# Shaping a minibinder against a GreA/GreB domain protein

The target is a protein from Cohnella that contains the C-terminal domain of the GreA/GreB transcription elongation factors. Its binding site is assembled from short helices, strands and loops, and mixes prolines, tyrosines and aliphatic side chains with serines and a few charged groups.

The target sequence is: MSHSSEAAFREHLLEQLAYFDKETSELLRKAYPDLAKRDAIHELITGYCDHIQAYLDGDIIGETDVCVWIGSVVTIVDETDGSEERYKIVLPHEIDADLGYISFLSPLGSRLLLARRGDRIEVDSPAGSYGVLLFETVYG

The starting design, a helical minibinder of 68 residues, is: SQDERDRQRMREILRRFFPYLTDAQAEAIVDLLAEREGSPAAALAMLPRYLGLFDKAFPEAFIKMLRS

Here is the predicted structure of the unmutated complex.
Amino acid sequence: MSHSSEAAFREHLLEQLAYFDKETSELLRKAYPDLAKRDAIHELITGYCDHIQAYLDGDIIGETDVCVWIGSVVTIVDETDGSEERYKIVLPHEIDADLGYISFLSPLGSRLLLARRGDRIEVDSPAGSYGVLLFETVYG
Amino acid sequence: SQDERDRQRMREILRRFFPYLTDAQAEAIVDLLAEREGSPAAALAMLPRYLGLFDKAFPEAFIKMLRS
């Protein structure tokens, strides 16, 4: 990874920390009155921001294309039929179904966040569960 | 019929996932999904994947897809 690419990645993570400082209360408010959902969202954001901070502090190294970040493009394989799908994990206001941009708060996006290449992910919904394999993750 | 049972099942699931949906909106969603997948049975089988992609707290993208 080039030095300029690393600097851009670090800048994007800093922007995400600033975003969450500013917007987390509104995201939690939108889950009302589902308190279990609100608590799950808060836990997800806290864990993700802690991971960002660990990266920025140098406690973890070389993680740009090792795990899924907000802004990562993932390739997943549906375990039921072997189909490959590509998605970008984005913030809620950036969702675009035509471009394959899914929110980090979606059932799939939330299970993918911080997952590592090769992980098997089970996605749960009221319609049932399905499994995917995280085949590839690339930031950007 | 089985098609009617599959459609009813999908409407029930959609109303639980997006509780603000009216019966008419749920019916419209089911019609679109069945058309896209080729049958109500195929749509019901795929429904977990559709719901996996949409944030239940931010339904606007799913609704936008339905209106396109």

All structures and binding outcomes here are computed predictions rather than measurements. Each step makes one or two substitutions in the running best, initially the starting design, and is compared with it. Substitutions are always in the binder, and they carry forward only when the prediction improves.

## Helix 3 and the target loop it faces

Would you keep the Pro48→Ile/Gly52→Lys variant or drop it? Drop it; predicted binding suffers badly. In the starting design, the binder's Pro48 rests on the target's Ala127, Gly128 and Tyr130, while its Gly52 forms a backbone-to-backbone hydrogen bond with target Leu108. The variant cannot be placed on the target with confidence. Such a close approach between backbones may leave little room for lysine, but this step cannot separate the two substitutions.

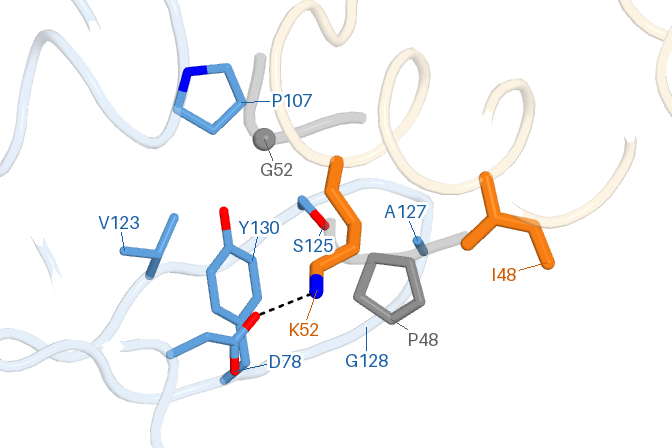
Pro48→Ile/Gly52→Lys, with old side chains in gray, new ones in orange and target residues, including Ala127, Gly128 and Tyr130, in blue. Here and below, any dashes link polar atoms that lie close in one sampled model; the discussion ignores those that don't recur across predictions.

In which direction, if any, does Leu47→Ser/Pro48→Asp move binding? Downward: modelled binding deteriorates sharply. Both original residues lie against the target's Ala127, and once they are replaced no reliable bound arrangement emerges. Serine and aspartate are costly to strip of water, so the pair probably suits this small nonpolar surface poorly.

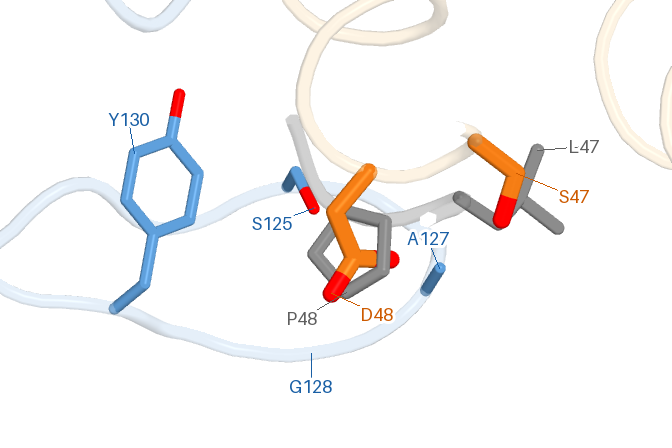
Leu47→Ser/Pro48→Asp beside the target's Ser125, Ala127, Gly128 and Tyr130.

How does Leu51→Gln alter the way the binder recognises the target? Predicted recognition becomes far worse. The binder's Leu51 only grazes the target's Pro107, Ser125 and Ala127, yet with glutamine the binder's placement becomes uncertain. Those light contacts do not explain so large a loss. Leucine may instead support the binder's own packing at the interface.

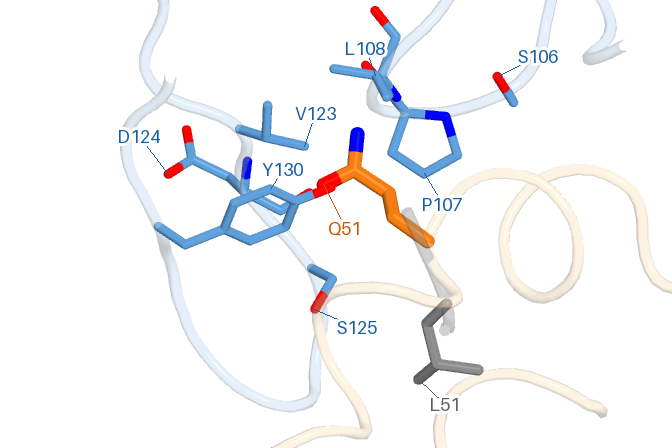
The Leu51→Gln variant laid onto the earlier design's pose, near target Pro107, Leu108, Ser125 and Tyr130.

## The loop after helix 3 and the surrounding helices

Is Lys56→Pro expected to increase the binder's affinity for the target? Yes, a large increase is expected, and this variant becomes the running best. Lysine at this loop position lies against the target's Lys37, whereas proline just brushes target Tyr32 and Leu105.

Elsewhere, binder Asp55 gains a hydrogen bond and packing with target Ser103, and binder Arg16 reaches target Pro126. The binder's Phe58 and Ala61 lose their packing with the target's Lys30 and Ile95, respectively. Proline restricts the backbone and may hold the loop in a useful shape, and removing a positive charge beside a target lysine may also help.

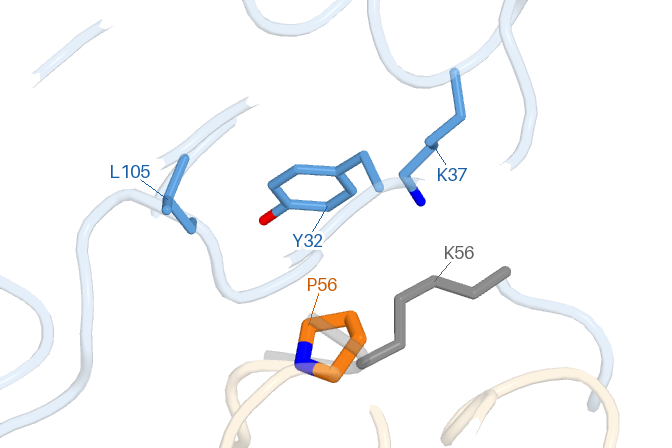
Lys56→Pro with the target's Tyr32, Lys37 and Leu105.

Is binding preserved in the Phe58→Trp/Met65→Glu variant? Yes, it is predicted to be essentially preserved, so the running best stands. The binder's Phe58 contacts target Pro92 and Ile95; tryptophan keeps the former and trades the latter for target Leu27. In helix 4, Glu65 meets target Ala97 as methionine does, but brings a like charge near target Asp98. Both substitutions may be tolerated, or their effects may cancel.

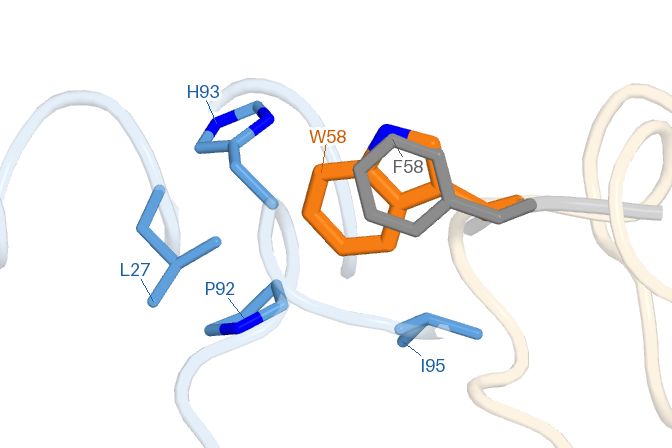
Phe58→Trp among target Leu27, Pro92, His93 and Ile95.

Would Gly52→Glu likely compromise the binder's hold on the target? Yes, the modelled hold is much weaker. The backbone hydrogen bond to target Leu108 survives, and glutamate adds packing and a hydrogen bond with target Tyr130. However, in helix 1, the binder's Ile13 leaves target Pro126 and Ala127, and its Arg16 also leaves Pro126. New packing elsewhere, on target Pro126 and Ile95, does not compensate. Making room for a side chain at position 52 seems to unseat helix 1.

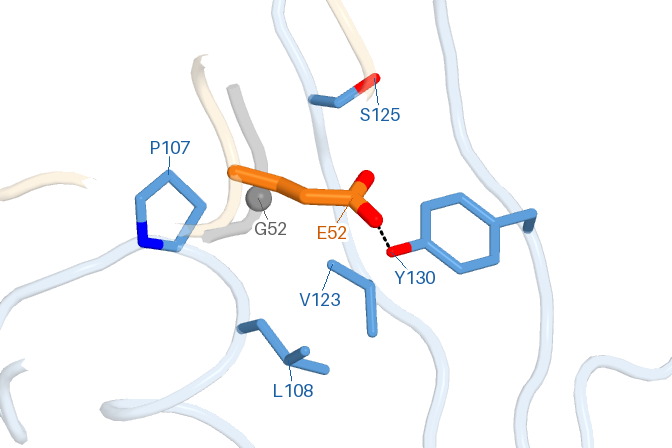
Gly52→Glu near the target's Pro107, Leu108, Val123 and Tyr130.

Would you keep or drop the Phe17→Val/Ala61→Leu variant? Drop it; computed binding suffers greatly. The binder's Phe17 spans the target's Pro107 and Pro126, but the shorter valine reaches only Pro126. Leu61 sits more fully on target Ile95 than alanine does, and hydrogen bonds appear to target Ser125 and Pro126, while binder Ile13 and Arg16 lose their packing on Pro126. Aromatic rings stack well on proline, so losing the ring is a plausible cause, though Leu61 may share the blame.

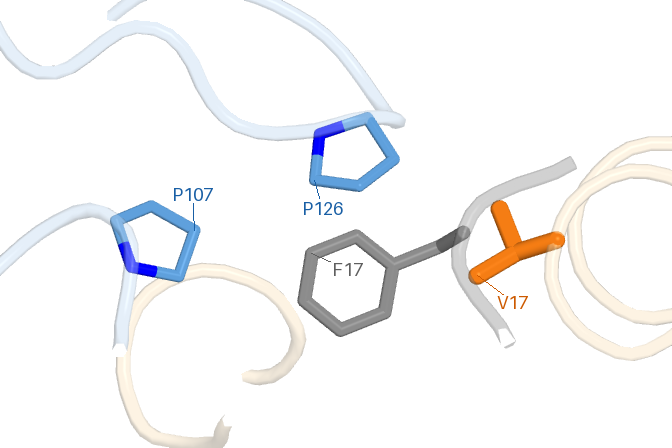
Phe17→Val beside target Pro107 and Pro126.

Which way, if at all, does binding change with Arg16→Met/Gly52→Met? Downward: predicted binding deteriorates steeply. Met16 touches target Pro126 just as arginine does. Met52 retains the backbone hydrogen bond and adds nonpolar contacts with target Leu108, Val123 and Tyr130. Meanwhile, the binder's Ile13, Leu47 and Pro48 lose the target's Pro126, Ala127 and Gly128, respectively. Neither substitution is isolated here, but the resemblance to Gly52→Glu suggests that bulk at position 52 is harmful whether or not it is charged.

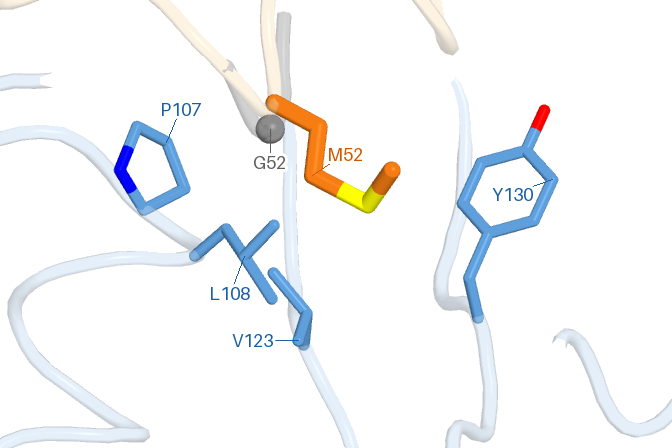
Gly52→Met with the target's Pro107, Leu108, Val123 and Tyr130.

What does Asp55→Trp do to recognition of the target? Recognition is predicted to worsen greatly. The binder's Asp55 hydrogen-bonds to target Ser103 and nestles against target Leu105. Tryptophan gives up those contacts for the target's Lys37, Pro107 and Pro126, and the whole binder shifts. Its Ile13 and Arg16 come off target Pro126, and its Phe17 comes off target Pro107. A compact hydrogen-bond acceptor apparently fits here better than a bulky ring that competes with helix 1 for the prolines.

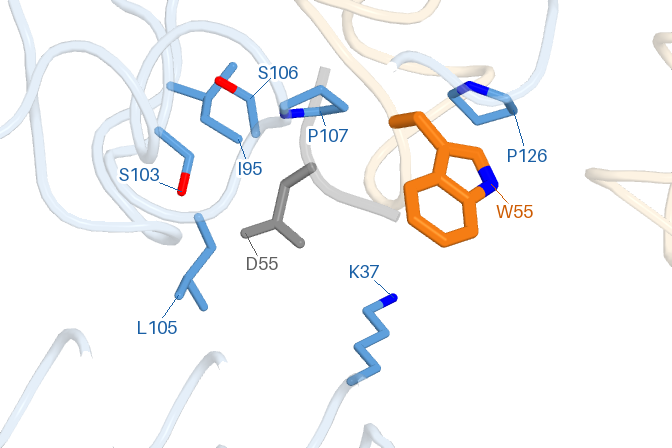
Asp55→Trp with target residues including Lys37, Ser103, Leu105, Pro107 and Pro126.

## Around helices 1 and 4

Is Phe62→Met expected to raise affinity? Yes, an increase is expected, and Met62 joins Pro56 in the running best. Neither side chain at this helix 4 position makes lasting contact with the target. Elsewhere, binder Pro48 loses target Tyr130 and binder Phe54 loses target Ala97. The contacts do not explain the gain, which might come from packing within the binder.

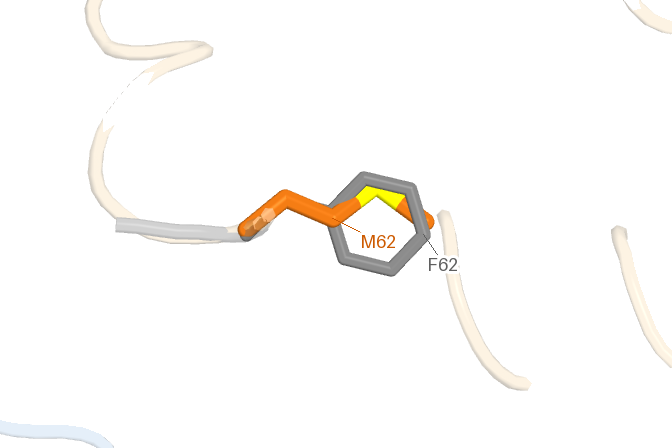
Phe62→Met, with no target residue close enough to be drawn.

Does the Phe17→Met variant preserve binding? No, predicted binding is much reduced. Methionine still reaches the target's Pro107 and Pro126, and binder Ala57 even gains contact with target Ala31, so the contact partners alone do not account for the loss. A flat, rigid ring probably covers the prolines better than a flexible chain, a reading that also fits the valine variant.

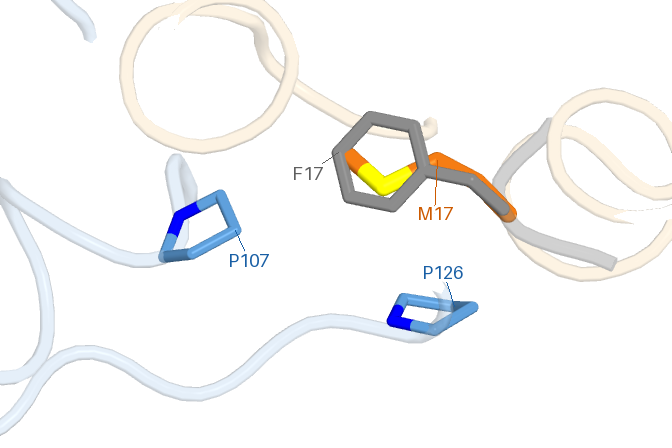
Phe17→Met against the target's Pro107 and Pro126.

Is Ile13→Arg/Leu51→Gly likely to compromise the binder's hold? Yes, the prediction is a severe loss. The binder's Ile13 covers target Pro126 and Ala127, with its Leu51 skimming the same region, and the variant finds no dependable way to sit on the target. Arginine brings charge to a nonpolar contact, while glycine removes a side chain and tends to loosen a helix. Either could be responsible.

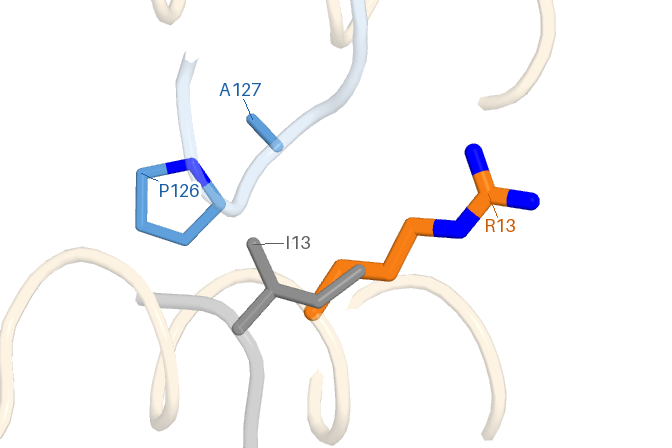
Ile13→Arg next to target Pro126 and Ala127.

Is the Arg16→Glu/Met65→Ala variant one to keep or to drop? Keep it; computed binding improves, and both substitutions enter the running best. Glu16 lies against target Pro126 as arginine does, despite the reversed charge, while Ala65 retains only a glancing contact with target Ala97. The binder's Ser68 gains a hydrogen bond to target Asp98, and its Ala57 meets target Ala31. A smaller residue at 65 may let the binder's tail approach, but neither substitution can be credited alone.

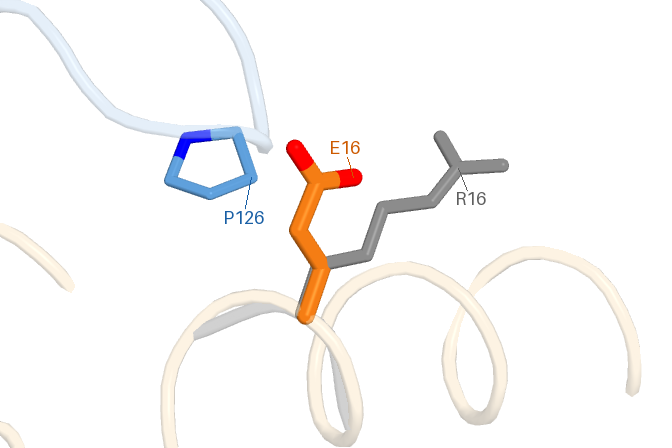
Arg16→Glu beside the target's Pro126.

## The end of helix 3 and the periphery

In which direction, if any, does Leu53→Val shift binding? No directional change is predicted, and leucine stays. The binder's Leu53 rests on Tyr87 and Ile102 in the target's strands, while valine reaches only Tyr87. Hydrogen bonds from binder Gly52 to target Ser106 and from binder Ser68 to target Asp98 disappear, and binder Asp55 picks up target Ile95. This patch appears to tolerate a smaller aliphatic side chain.

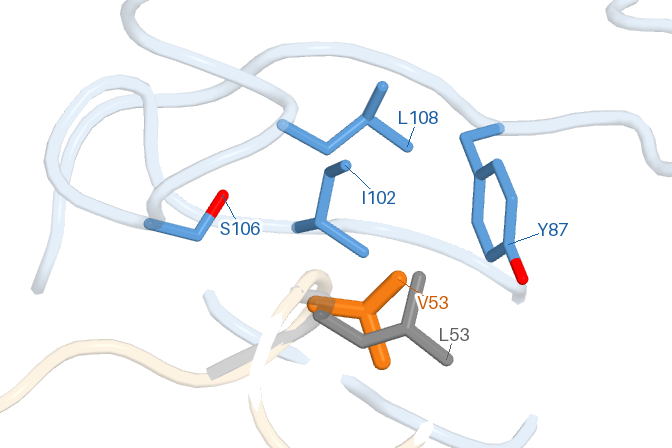
Leu53→Val with target Tyr87, Ile102, Ser106 and Leu108.

How does Phe54→Met/Ala65→Met affect recognition? Modelled recognition is about the same, so neither substitution is kept. Either residue at binder position 54 only skims the target's Ser106 and Pro107. Met65 restores packing on target Ala97 and binder Asp55 gains target Ile95, but contacts with target Pro33 and Ala31 are lost, as is the hydrogen bond from binder Gly52 to target Ser106. These gains and losses may roughly balance.

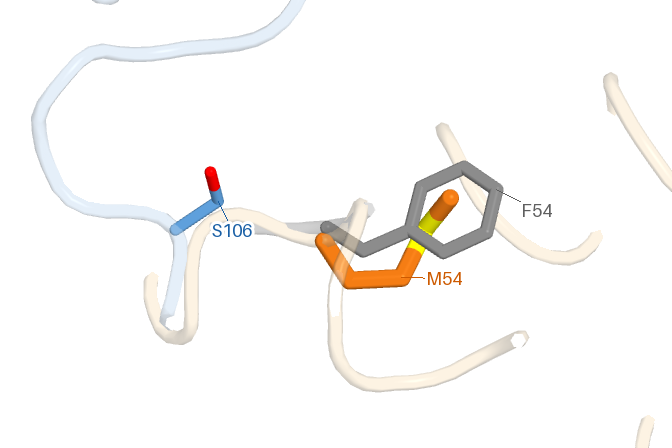
Phe54→Met near the target's Ser106.

Should Leu53→Tyr be expected to increase affinity? No; a decrease is expected. Tyrosine keeps leucine's contacts with target Tyr87 and Ile102, adds target Leu108 and hydrogen-bonds to target Glu85. The added contacts do not explain a decline. Since valine is tolerated, the larger ring may crowd the patch, or its hydroxyl may cost more to remove from water than the new bond repays.

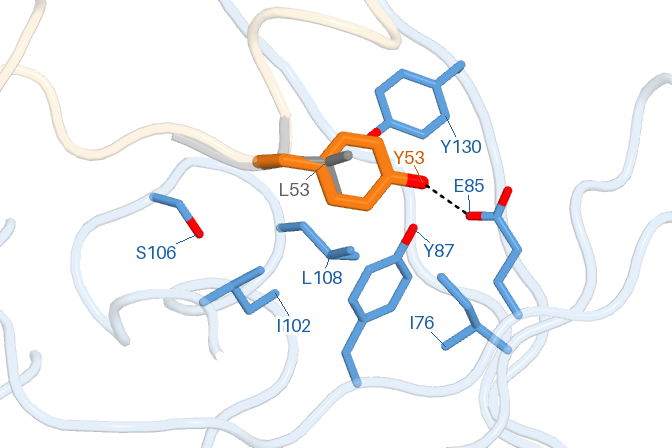
Leu53→Tyr among target residues including Glu85, Tyr87, Ile102 and Leu108.

Is binding preserved with Ala28→Glu? Yes, computed binding is essentially preserved, and the running best is unchanged. Neither alanine nor glutamate at this helix 2 position has a persistent partner on the target, which probably explains the indifference. The hydrogen bond from binder Ser68 to target Asp98 is lost without evident cost.

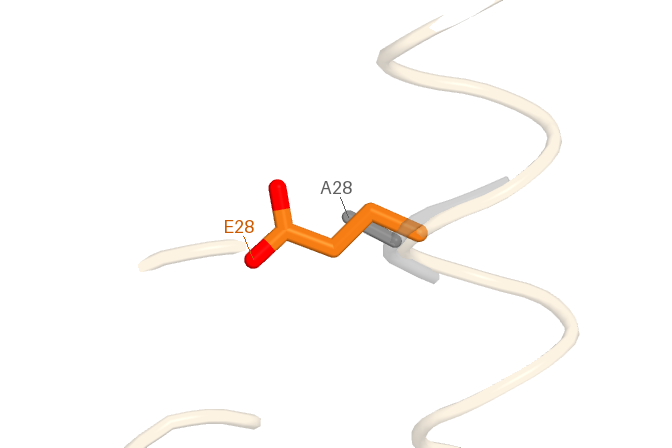
Ala28→Glu, with no target residue near enough to appear.

## The whole interface

The overall best design carries Arg16→Glu/Lys56→Pro/Phe62→Met/Met65→Ala. It is predicted to bind far better than the starting design, and its interface is modelled with confidence.

Its sequence is: SQDERDRQRMREILREFFPYLTDAQAEAIVDLLAEREGSPAAALAMLPRYLGLFDPAFPEAMIKALRS

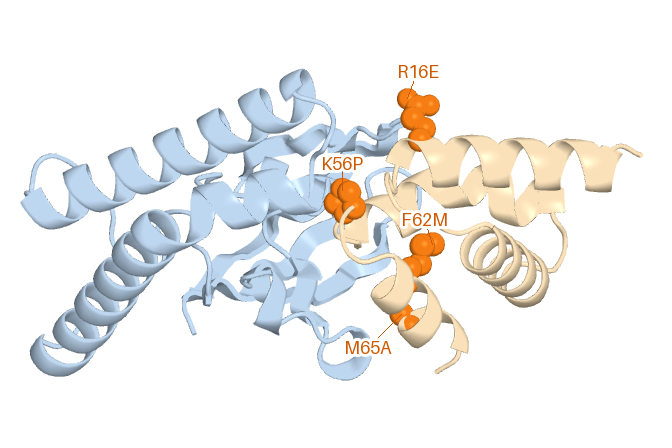
The final complex, with the target in pale blue, the binder in pale orange and the side chains that differ from the start as orange spheres.

## What this target wants from a binder

The predictions favor nonpolar cover for the target's Pro107 and its loop from Pro126 to Gly128. The binder supplies this with an aromatic ring at Phe17 and aliphatic side chains at Ile13, Leu47 and Pro48, although those last three are varied only in paired substitutions. Binder Leu51 matters more than its faint contacts suggest. At position 52, glycine is favored, with its backbone bonded to target Leu108 and Ser106, and at 53, leucine or valine suits the patch around target Tyr87.

In the binder's following loop, the predictions favor aspartate at 55, bonded to target Ser103, and proline at 56. Binder Arg49 makes a salt bridge with target Asp78 and a hydrogen bond with target Thr80, but its importance is untested. Methionine at binder position 62 is favored, as is Glu16 together with Ala65, while positions 28, 54, 58 and 65 appear more forgiving.

The predictions argue against polar or charged replacements in the nonpolar patch, loss of the ring at 17, long side chains at 52, and large rings at 53 or 55. Above all, they disfavor extra local contacts that come at the price of drawing the binder's helix 1 away from the target's prolines.